# Fitting a minibinder to a DUF2716 surface

The site on this DUF2716 domain-containing protein from Actinomycetes mixes aromatic rings with acidic side chains. The chemical problem is to cover the rings while giving partners to any polar groups that lose their water.

Target sequence: MSVETLGYSEHRQVWHRFYADFAFRPSTDRFQWPGISEPSGSVTWSLTALDDDPEYRLDRLVSVVRRGLTACADELYALDWHHDAYRFPTAAKDWPLSPFPDGDYYIYLTPDFRLGTFGHPWEYTLCVFGEALVTAISAELTEVLGEPLRRSA

Starting 68-residue minibinder: FDALRPLADSGNPRLRRILRSFLEKYIAFHERYRARGEPFPPPLQTSEEERERVYRQAQEILAELEAQ

A model of the two together, with the target as the first chain:
Amino acid sequence: MSVETLGYSEHRQVWHRFYADFAFRPSTDRFQWPGISEPSGSVTWSLTALDDDPEYRLDRLVSVVRRGLTACADELYALDWHHDAYRFPTAAKDWPLSPFPDGDYYIYLTPDFRLGTFGHPWEYTLCVFGEALVTAISAELTEVLGEPLRRSA
Amino acid sequence: FDALRPLADSGNPRLRRILRSFLEKYIAFHERYRARGEPFPPPLQTSEEERERVYRQAQEILAELEAQ
Repeated sequence: MSVETLGYSEHRQVWHRFYADFAFRPSTDRFQWPGISEPSGSVTWSLTALDDDPEYRLDRLVSVVRRGLTACADELYALDWHHDAYRFPTAAKDWPLSPFPDGDYYIYLTPDFRLGTFGHPWEYTLCVFGEALVTAISAELTEVLGEPLRRSA
Repeated sequence: FDALRPLADSGNPRLRRILRSFLEKYIAFHERYRARGEPFPPPLQTSEEERERVYRQAQEILAELEAQ
């Protein structure tokens, strides 16, 4: 399997489910952020540390997140709000999108919607959810990004 | 897209950079689907008229951002 852009029907189904399961309410009003119901057990970091030494920290962030997702899943959706969505194997050499939201909400999700990352472009945060993924990468994310901004019970 | 204008006016270089990237990607995305004649993926708009309105808004906001 290679990176595949979702066709119209699957694109619609995946986004419809994401809106429903996460109560996705995108907003530029900071009092409405993060604009999702963050899953139980999720942890969210601020990405502002990337403003210091951005090439090194960005490379480190990408490496940590990709390794964690690869350890937890064989296949992912990559969702880019307002753009194409993708399905891809974690073994793929080049992944679509990135874990950091440098132009929109960027989301990696397992097909069961239980594990992944949610990048918020305006709050400039990364929410990590799914117990296995949180456990796998929290220590390294904290080294790269600093202490978590918040945790969901 | 009108709610994005305060971000353009914020003076925050990171937010302005992200907003520019967002708008450029959206404009390119819209033009690609229009040129191909393919159905737009659904998460943003429900009608052709609304999609065109949002496209024009994106262009206007990007022009305002570049003028700063």

All structures and binding changes here are computed predictions, not measurements. Each trial mutates the incumbent, the best binder so far, and is compared with it.

## The helical face

Trial 1 is L4Y+F22L. Binder L4, in helix 1, grazes target T28 and W122; F22, in helix 2, rests on target H82, G103 and D104. Once both mutations are introduced, the design becomes a tighter predicted binder and the new incumbent. Y4 settles against T28, L22 trades H82 for W122, and binder L44 leaves H82. Either mutation could account for the gain.

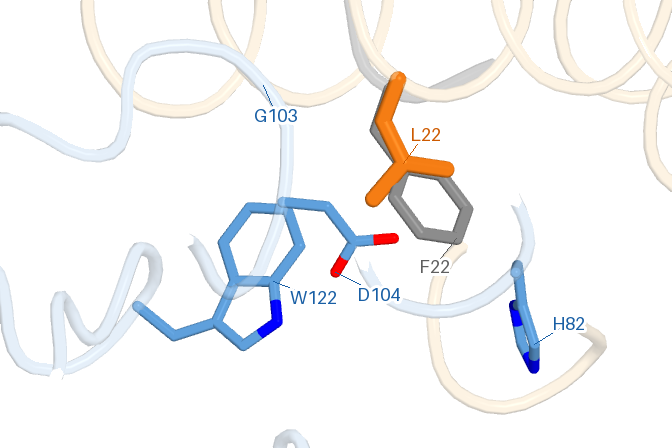
F22L with target H82, G103, D104 and W122, showing the old side chain in gray, the new one in orange and the target in blue. These views use one predicted model apiece and draw its polar contacts as dashes; some don't hold up in repeat predictions, and the text doesn't count them.

Trial 2, K25R, changes a helix 2 lysine that salt-bridges target D80, lies against H83 and hydrogen-bonds to Y106. Predicted binding is about equivalent, and the incumbent stays. Arginine keeps these interactions and adds packing against Y106, so either long cation appears to serve.

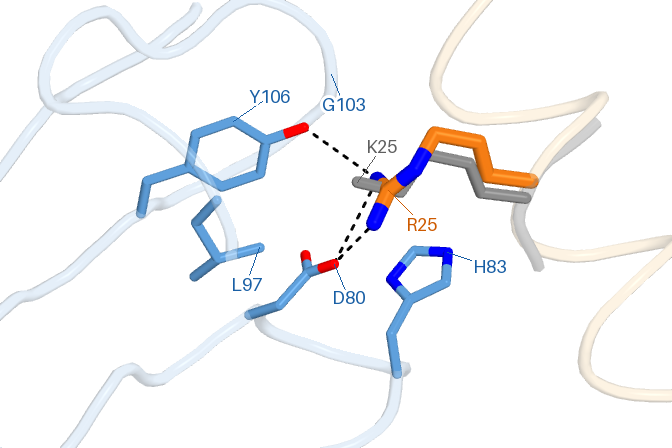
K25R beside target D80, H83 and Y106.

Trial 3, R14I, replaces a helix 2 arginine that pairs with target D51 and leans on Y124. The predicted advantage goes to the incumbent. The variant cannot be placed reliably, but isoleucine has no charge to offer D51, a plausible cost.

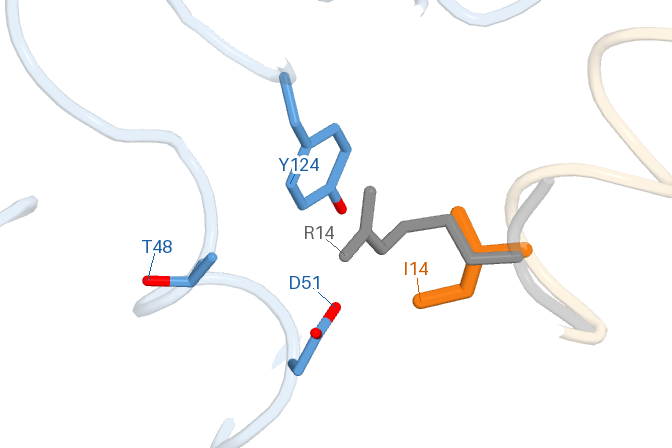
R14I near target T48, D51 and Y124.

Trial 4, R14H+I18V, changes that arginine along with binder I18, which sits a turn away against target D102, G103, W122 and Y124. For this variant, binding is expected to deteriorate. Its geometry is uncertain; a short, mostly neutral histidine may miss D51, and valine may underfill the neighboring patch.

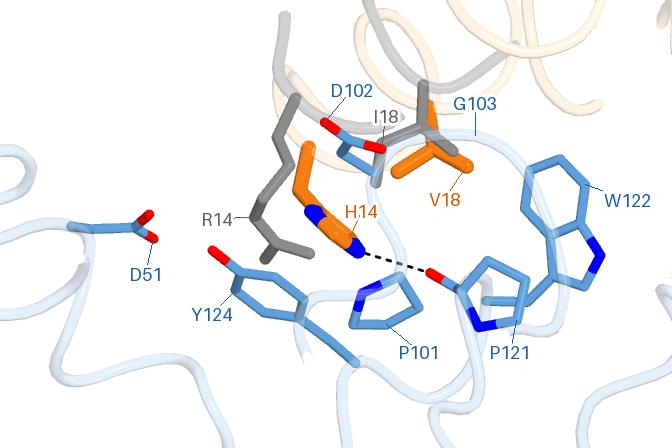
R14H+I18V with target D51, D102, G103, W122 and Y124.

Trial 5, K25V+P41M, alters the lysine paired with target D80 and a loop proline resting on target H11. The binder is now predicted to bind far less readily, and no trustworthy pose emerges. Losing the lysine's charge and reach, which arginine preserves, is a likely cause, though P41M may contribute.

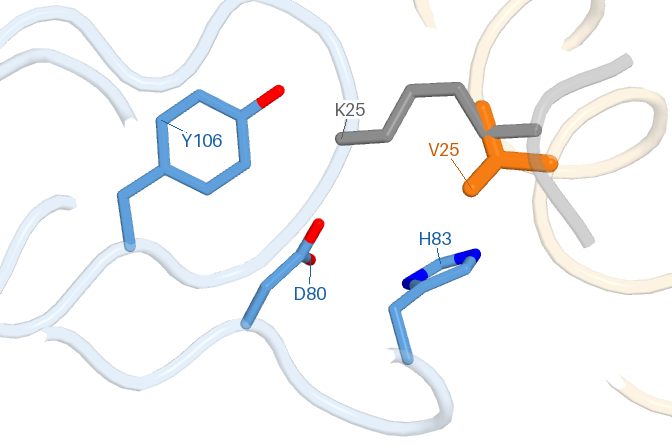
K25V beside target D80, H83 and Y106.

## The tryptophan patch and the binder loop

Trial 6, L15I, reshapes a helix 2 residue that only brushes target W122. What it does is boost predicted binding, and it is carried forward. I15 now packs against W122, binder Y4 gains packing and a hydrogen bond with target D104, and binder L22 gains a backbone hydrogen bond with target H83. Branching closer to the backbone may seat the helices better.

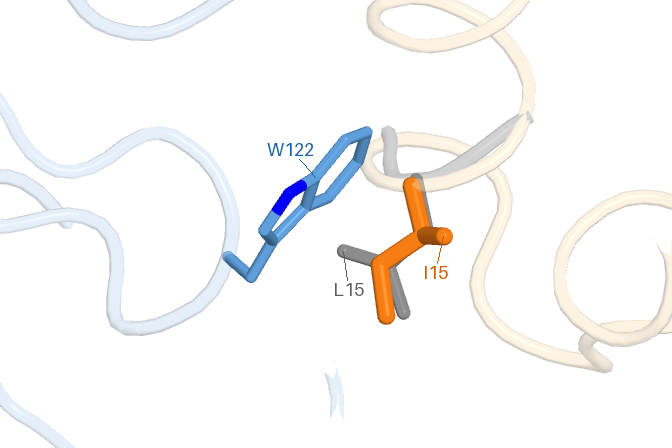
L15I next to target W122.

Trial 7 is S21N+P43Y. In helix 2, S21 hydrogen-bonds to the backbone of target D102; in the loop, P43 scarcely reaches target H11. With both introduced, modelled binding tightens, and the pair is kept. N21 preserves the backbone bond, while Y43 lies against target W15, H16 and Y19 and hydrogen-bonds to H16. Binder K25 loses its bond to target Y106. The added aromatic surface is a plausible explanation, but neither mutation is tested alone.

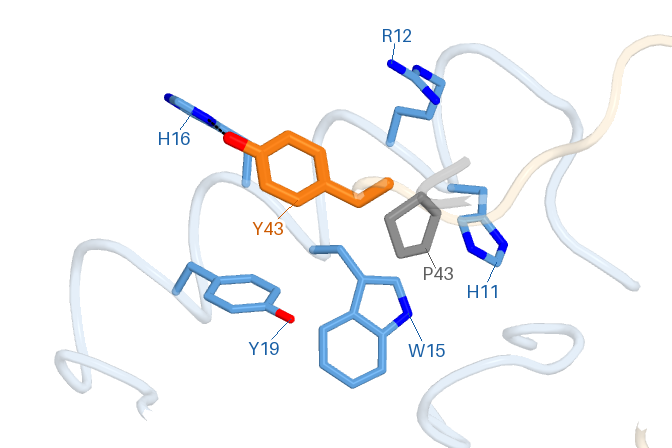
P43Y with target H11, W15, H16 and Y19.

Trial 8, L19K, replaces a helix 2 leucine lying against target W122. Against the incumbent, the prediction is far worse. K19 hardly meets the ring, binder I15 also loses it, and binder Y4 loses its bond to target D104, although K25 regains its bond to target Y106. A charge probably disrupts this hydrophobic cluster.

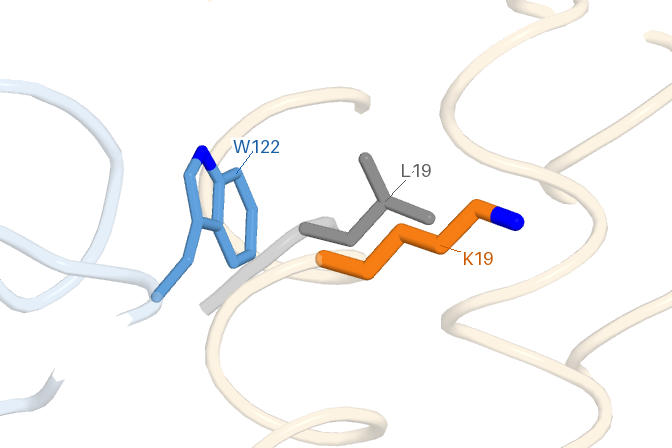
L19K next to target W122.

## Along helix 2 and the target's histidine pair

Trial 9 is R14F+I18V+F29G, all in helix 2. R14 pairs with target D51, I18 covers the patch around target W122, and F29 rests on target H83 and D84. The incumbent holds a large predicted advantage. Without a dependable pose, lost charge, reduced packing and a helix loosened by glycine all remain possible causes.

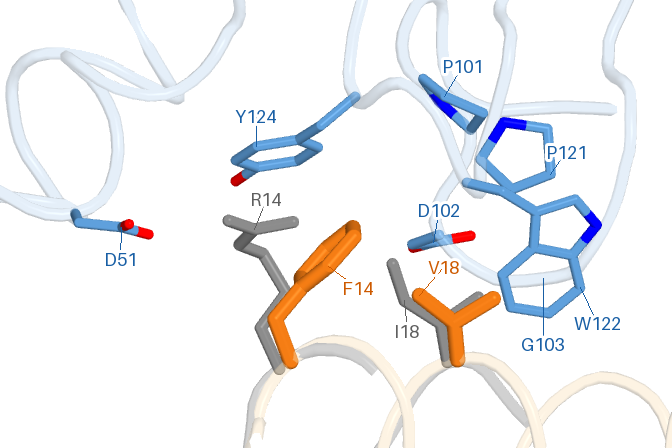
R14F+I18V with target D51, D102, W122 and Y124.

Trial 10, R17V+F29R, replaces the same phenylalanine and a helix 2 arginine that skims target Y124. For this variant, computed binding deteriorates sharply. V17 makes no lasting contact. R29 salt-bridges target D84, but binder R32 loses its own bridge there. Binder Y43 gains target H11, H82 and H83, while binder Y26 and P41 lose packing. The new bridge may merely displace the old, which does not explain so large a drop.

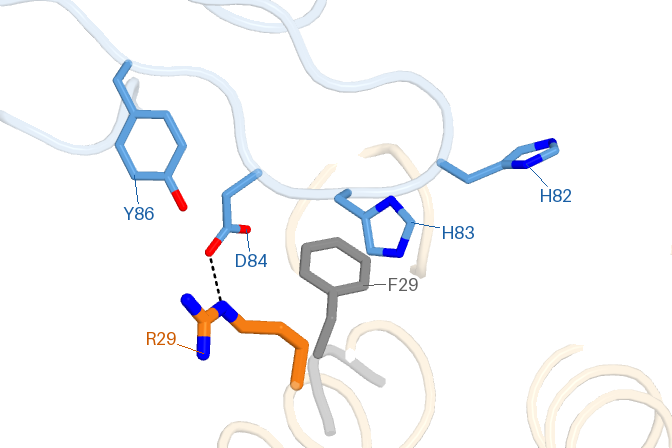
F29R beside target H82, H83 and D84.

Trial 11 is L19V+Y33F, both in helix 2. L19 touches target W122, and Y33 packs against and hydrogen-bonds to target D84. The binder now binds less readily in the model. V19 still meets W122, but F33, lacking the hydroxyl, has no stable contact, and binder F1, I15 and Y26 lose packing. The shorter side chain, the missing hydrogen bond or both may be responsible.

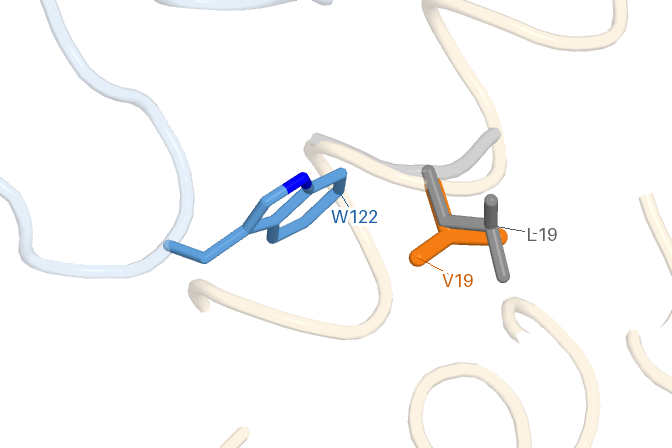
L19V next to target W122.

Trial 12 is F1M+Y26F+F29R. The terminal F1 touches target H82; Y26, in helix 2, touches target H82 and H83; F29 touches target H83 and D84. The combination boosts predicted binding and becomes the incumbent. M1 disengages and F26 makes only glancing contact, while R29 bridges D84, this time without displacing binder R32. Binder K25 recovers its bond to target Y106, and Y43 trades target W15 and Y19 for H11 and H82. Having both arginines on D84 may help, but the effect of F29R cannot be separated from its companions.

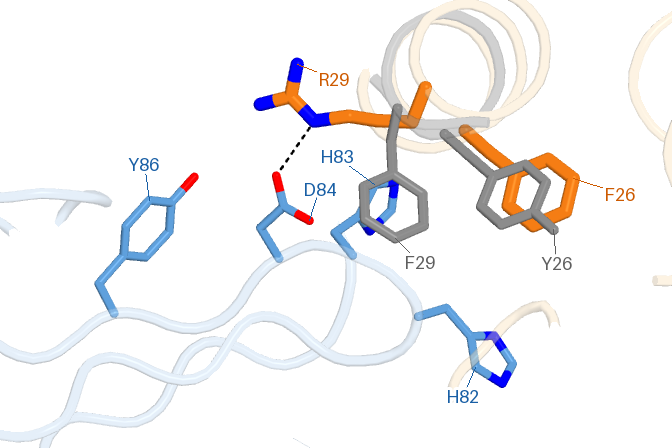
Y26F+F29R beside target H82, H83 and D84.

## The center of the interface

Trial 13, Y4S, replaces the helix 1 tyrosine that rests on target T28 and W122 and hydrogen-bonds to D104. Once serine is introduced, the design becomes a much weaker predicted binder. S4 holds no steady contact, and binder Y33 loses its bond to target D84. A hydroxyl seems insufficient without the ring's reach and surface.

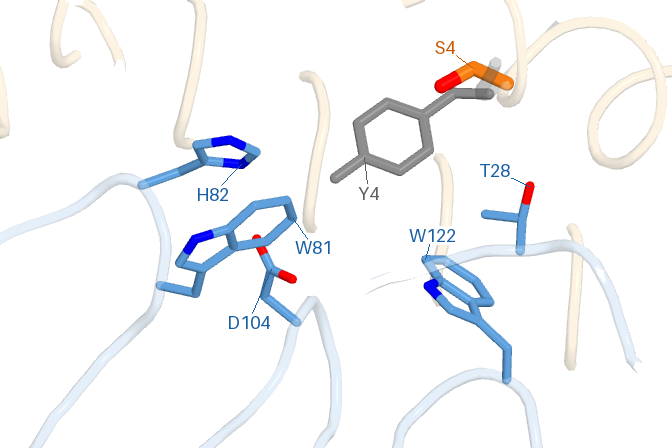
Y4S among target T28, H82, D104 and W122.

Trial 14, I18G, removes the helix 2 side chain covering target D102, G103, W122 and Y124. Relative to the incumbent, computed binding is far worse. G18 barely reaches the patch, and the bond from binder Y33 to target D84 again disappears. Glycine probably leaves a cavity and may also destabilize the helix.

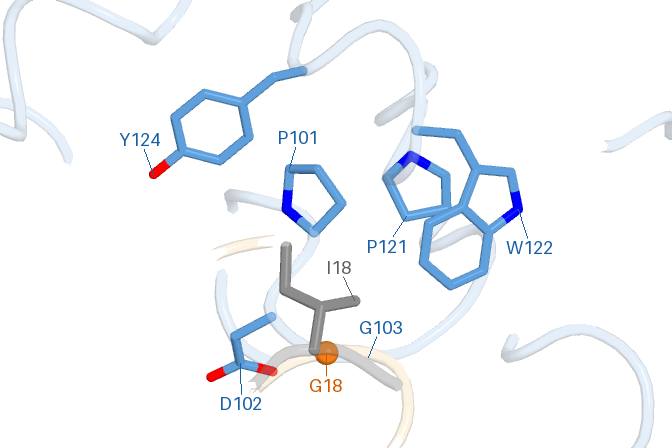
I18G with target D102, G103, W122 and Y124.

## The end of helix 2 and the adjoining loop

Trial 15, P42S, changes a loop proline nestled against target Y8, H11 and R12. The predicted advantage goes to the variant, which is kept. S42 only grazes H11 and R12. Binder F26, R29 and P41 gain packing on target H82, D84 and H11 respectively, while binder Y43 loses some. A more flexible loop may let its neighbors settle, though the contacts give no clear explanation.

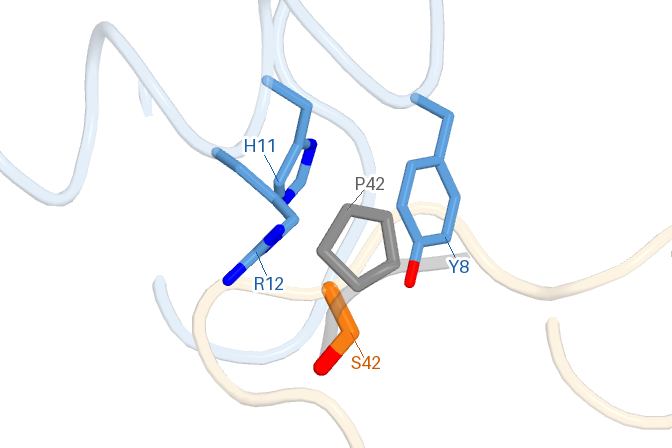
P42S near target Y8, H11 and R12.

Trial 16, R32L, replaces a helix 2 arginine salt-bridged to target D84. For this variant, binding is predicted to deteriorate. L32 finds no lasting partner, and binder F26 and R29 lose packing, although S42 gains contacts with target Y8, H11 and R12. R29 apparently cannot make up for the missing charge.

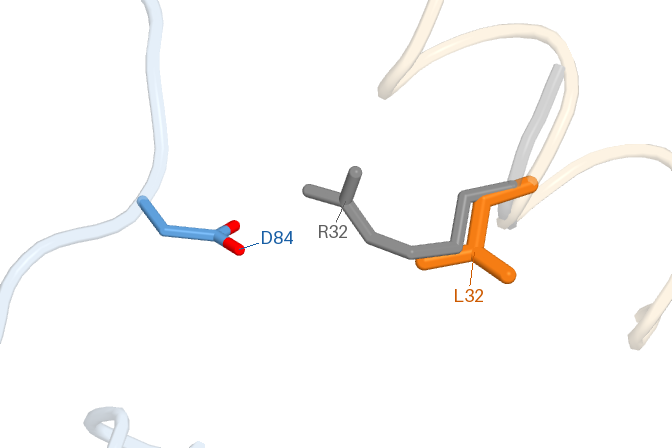
R32L beside target D84.

Trial 17 is F40I+Q45P, both in the loop. F40 brushes target Y8, and Q45 rests on target R12. The binder is now expected to bind more readily, and both mutations stay. I40 and P45 make much the same contacts as before; binder Y4 gains packing on target D104, and binder A3 loses its backbone bond to target T28. These shifts do not clearly explain the gain, though proline may help preorganize the loop.

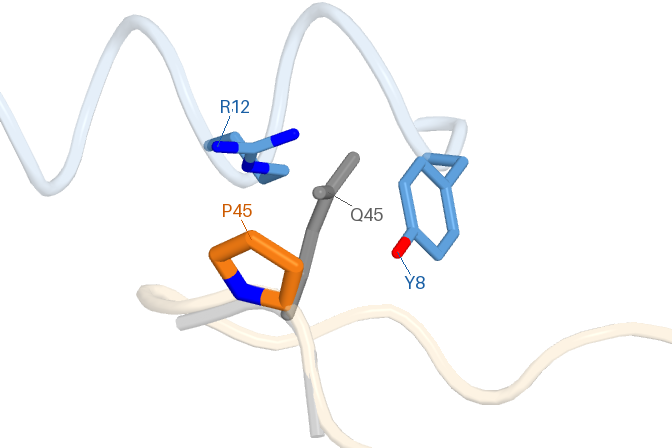
Q45P near target Y8 and R12.

## The whole interface

The best design carries F1M+L4Y+L15I+S21N+F22L+Y26F+F29R+F40I+P42S+P43Y+Q45P. It is predicted to bind far better than the start, and its interface is modelled with confidence.

Final sequence: MDAYRPLADSGNPRIRRILRNLLEKFIARHERYRARGEPIPSYLPTSEEERERVYRQAQEILAELEAQ

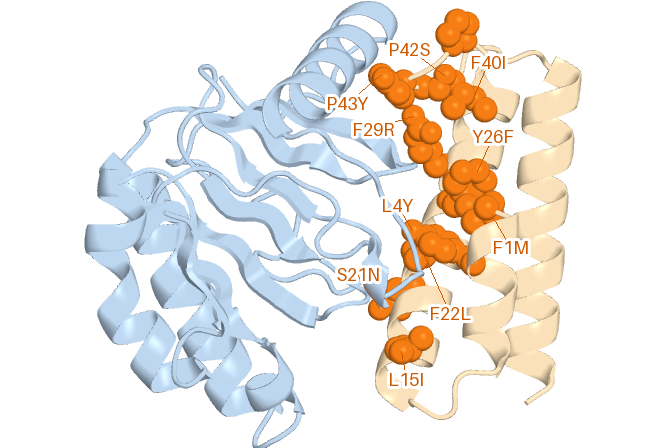
The final complex, with the target in pale blue, the binder in pale orange and side chains that differ from the start as orange spheres.

The predictions favor a hydrophobic cluster around target W122, built from binder Y4, L7, I15, I18 and L22, with leucine kept at 19. Tyrosine suits position 4, where it both packs and reaches target D104, and isoleucine suits 15 and 18.

Around this cluster, they favor long cations facing the target's aspartates: R14 for D51, lysine or arginine at 25 for D80, and R32 for D84, accompanied by R29 and the hydroxyl of Y33. In the binder loop, serine is preferred to proline at 42. Tyrosine at 43 covers target W15, H16 and Y19, though its support, like that for I40 and P45, comes from paired mutations.

The changes to avoid, by these predictions, are very small side chains at binder positions 4 and 18, lysine at 19, and loss of positive charge at 14, 32 or, less certainly, 25.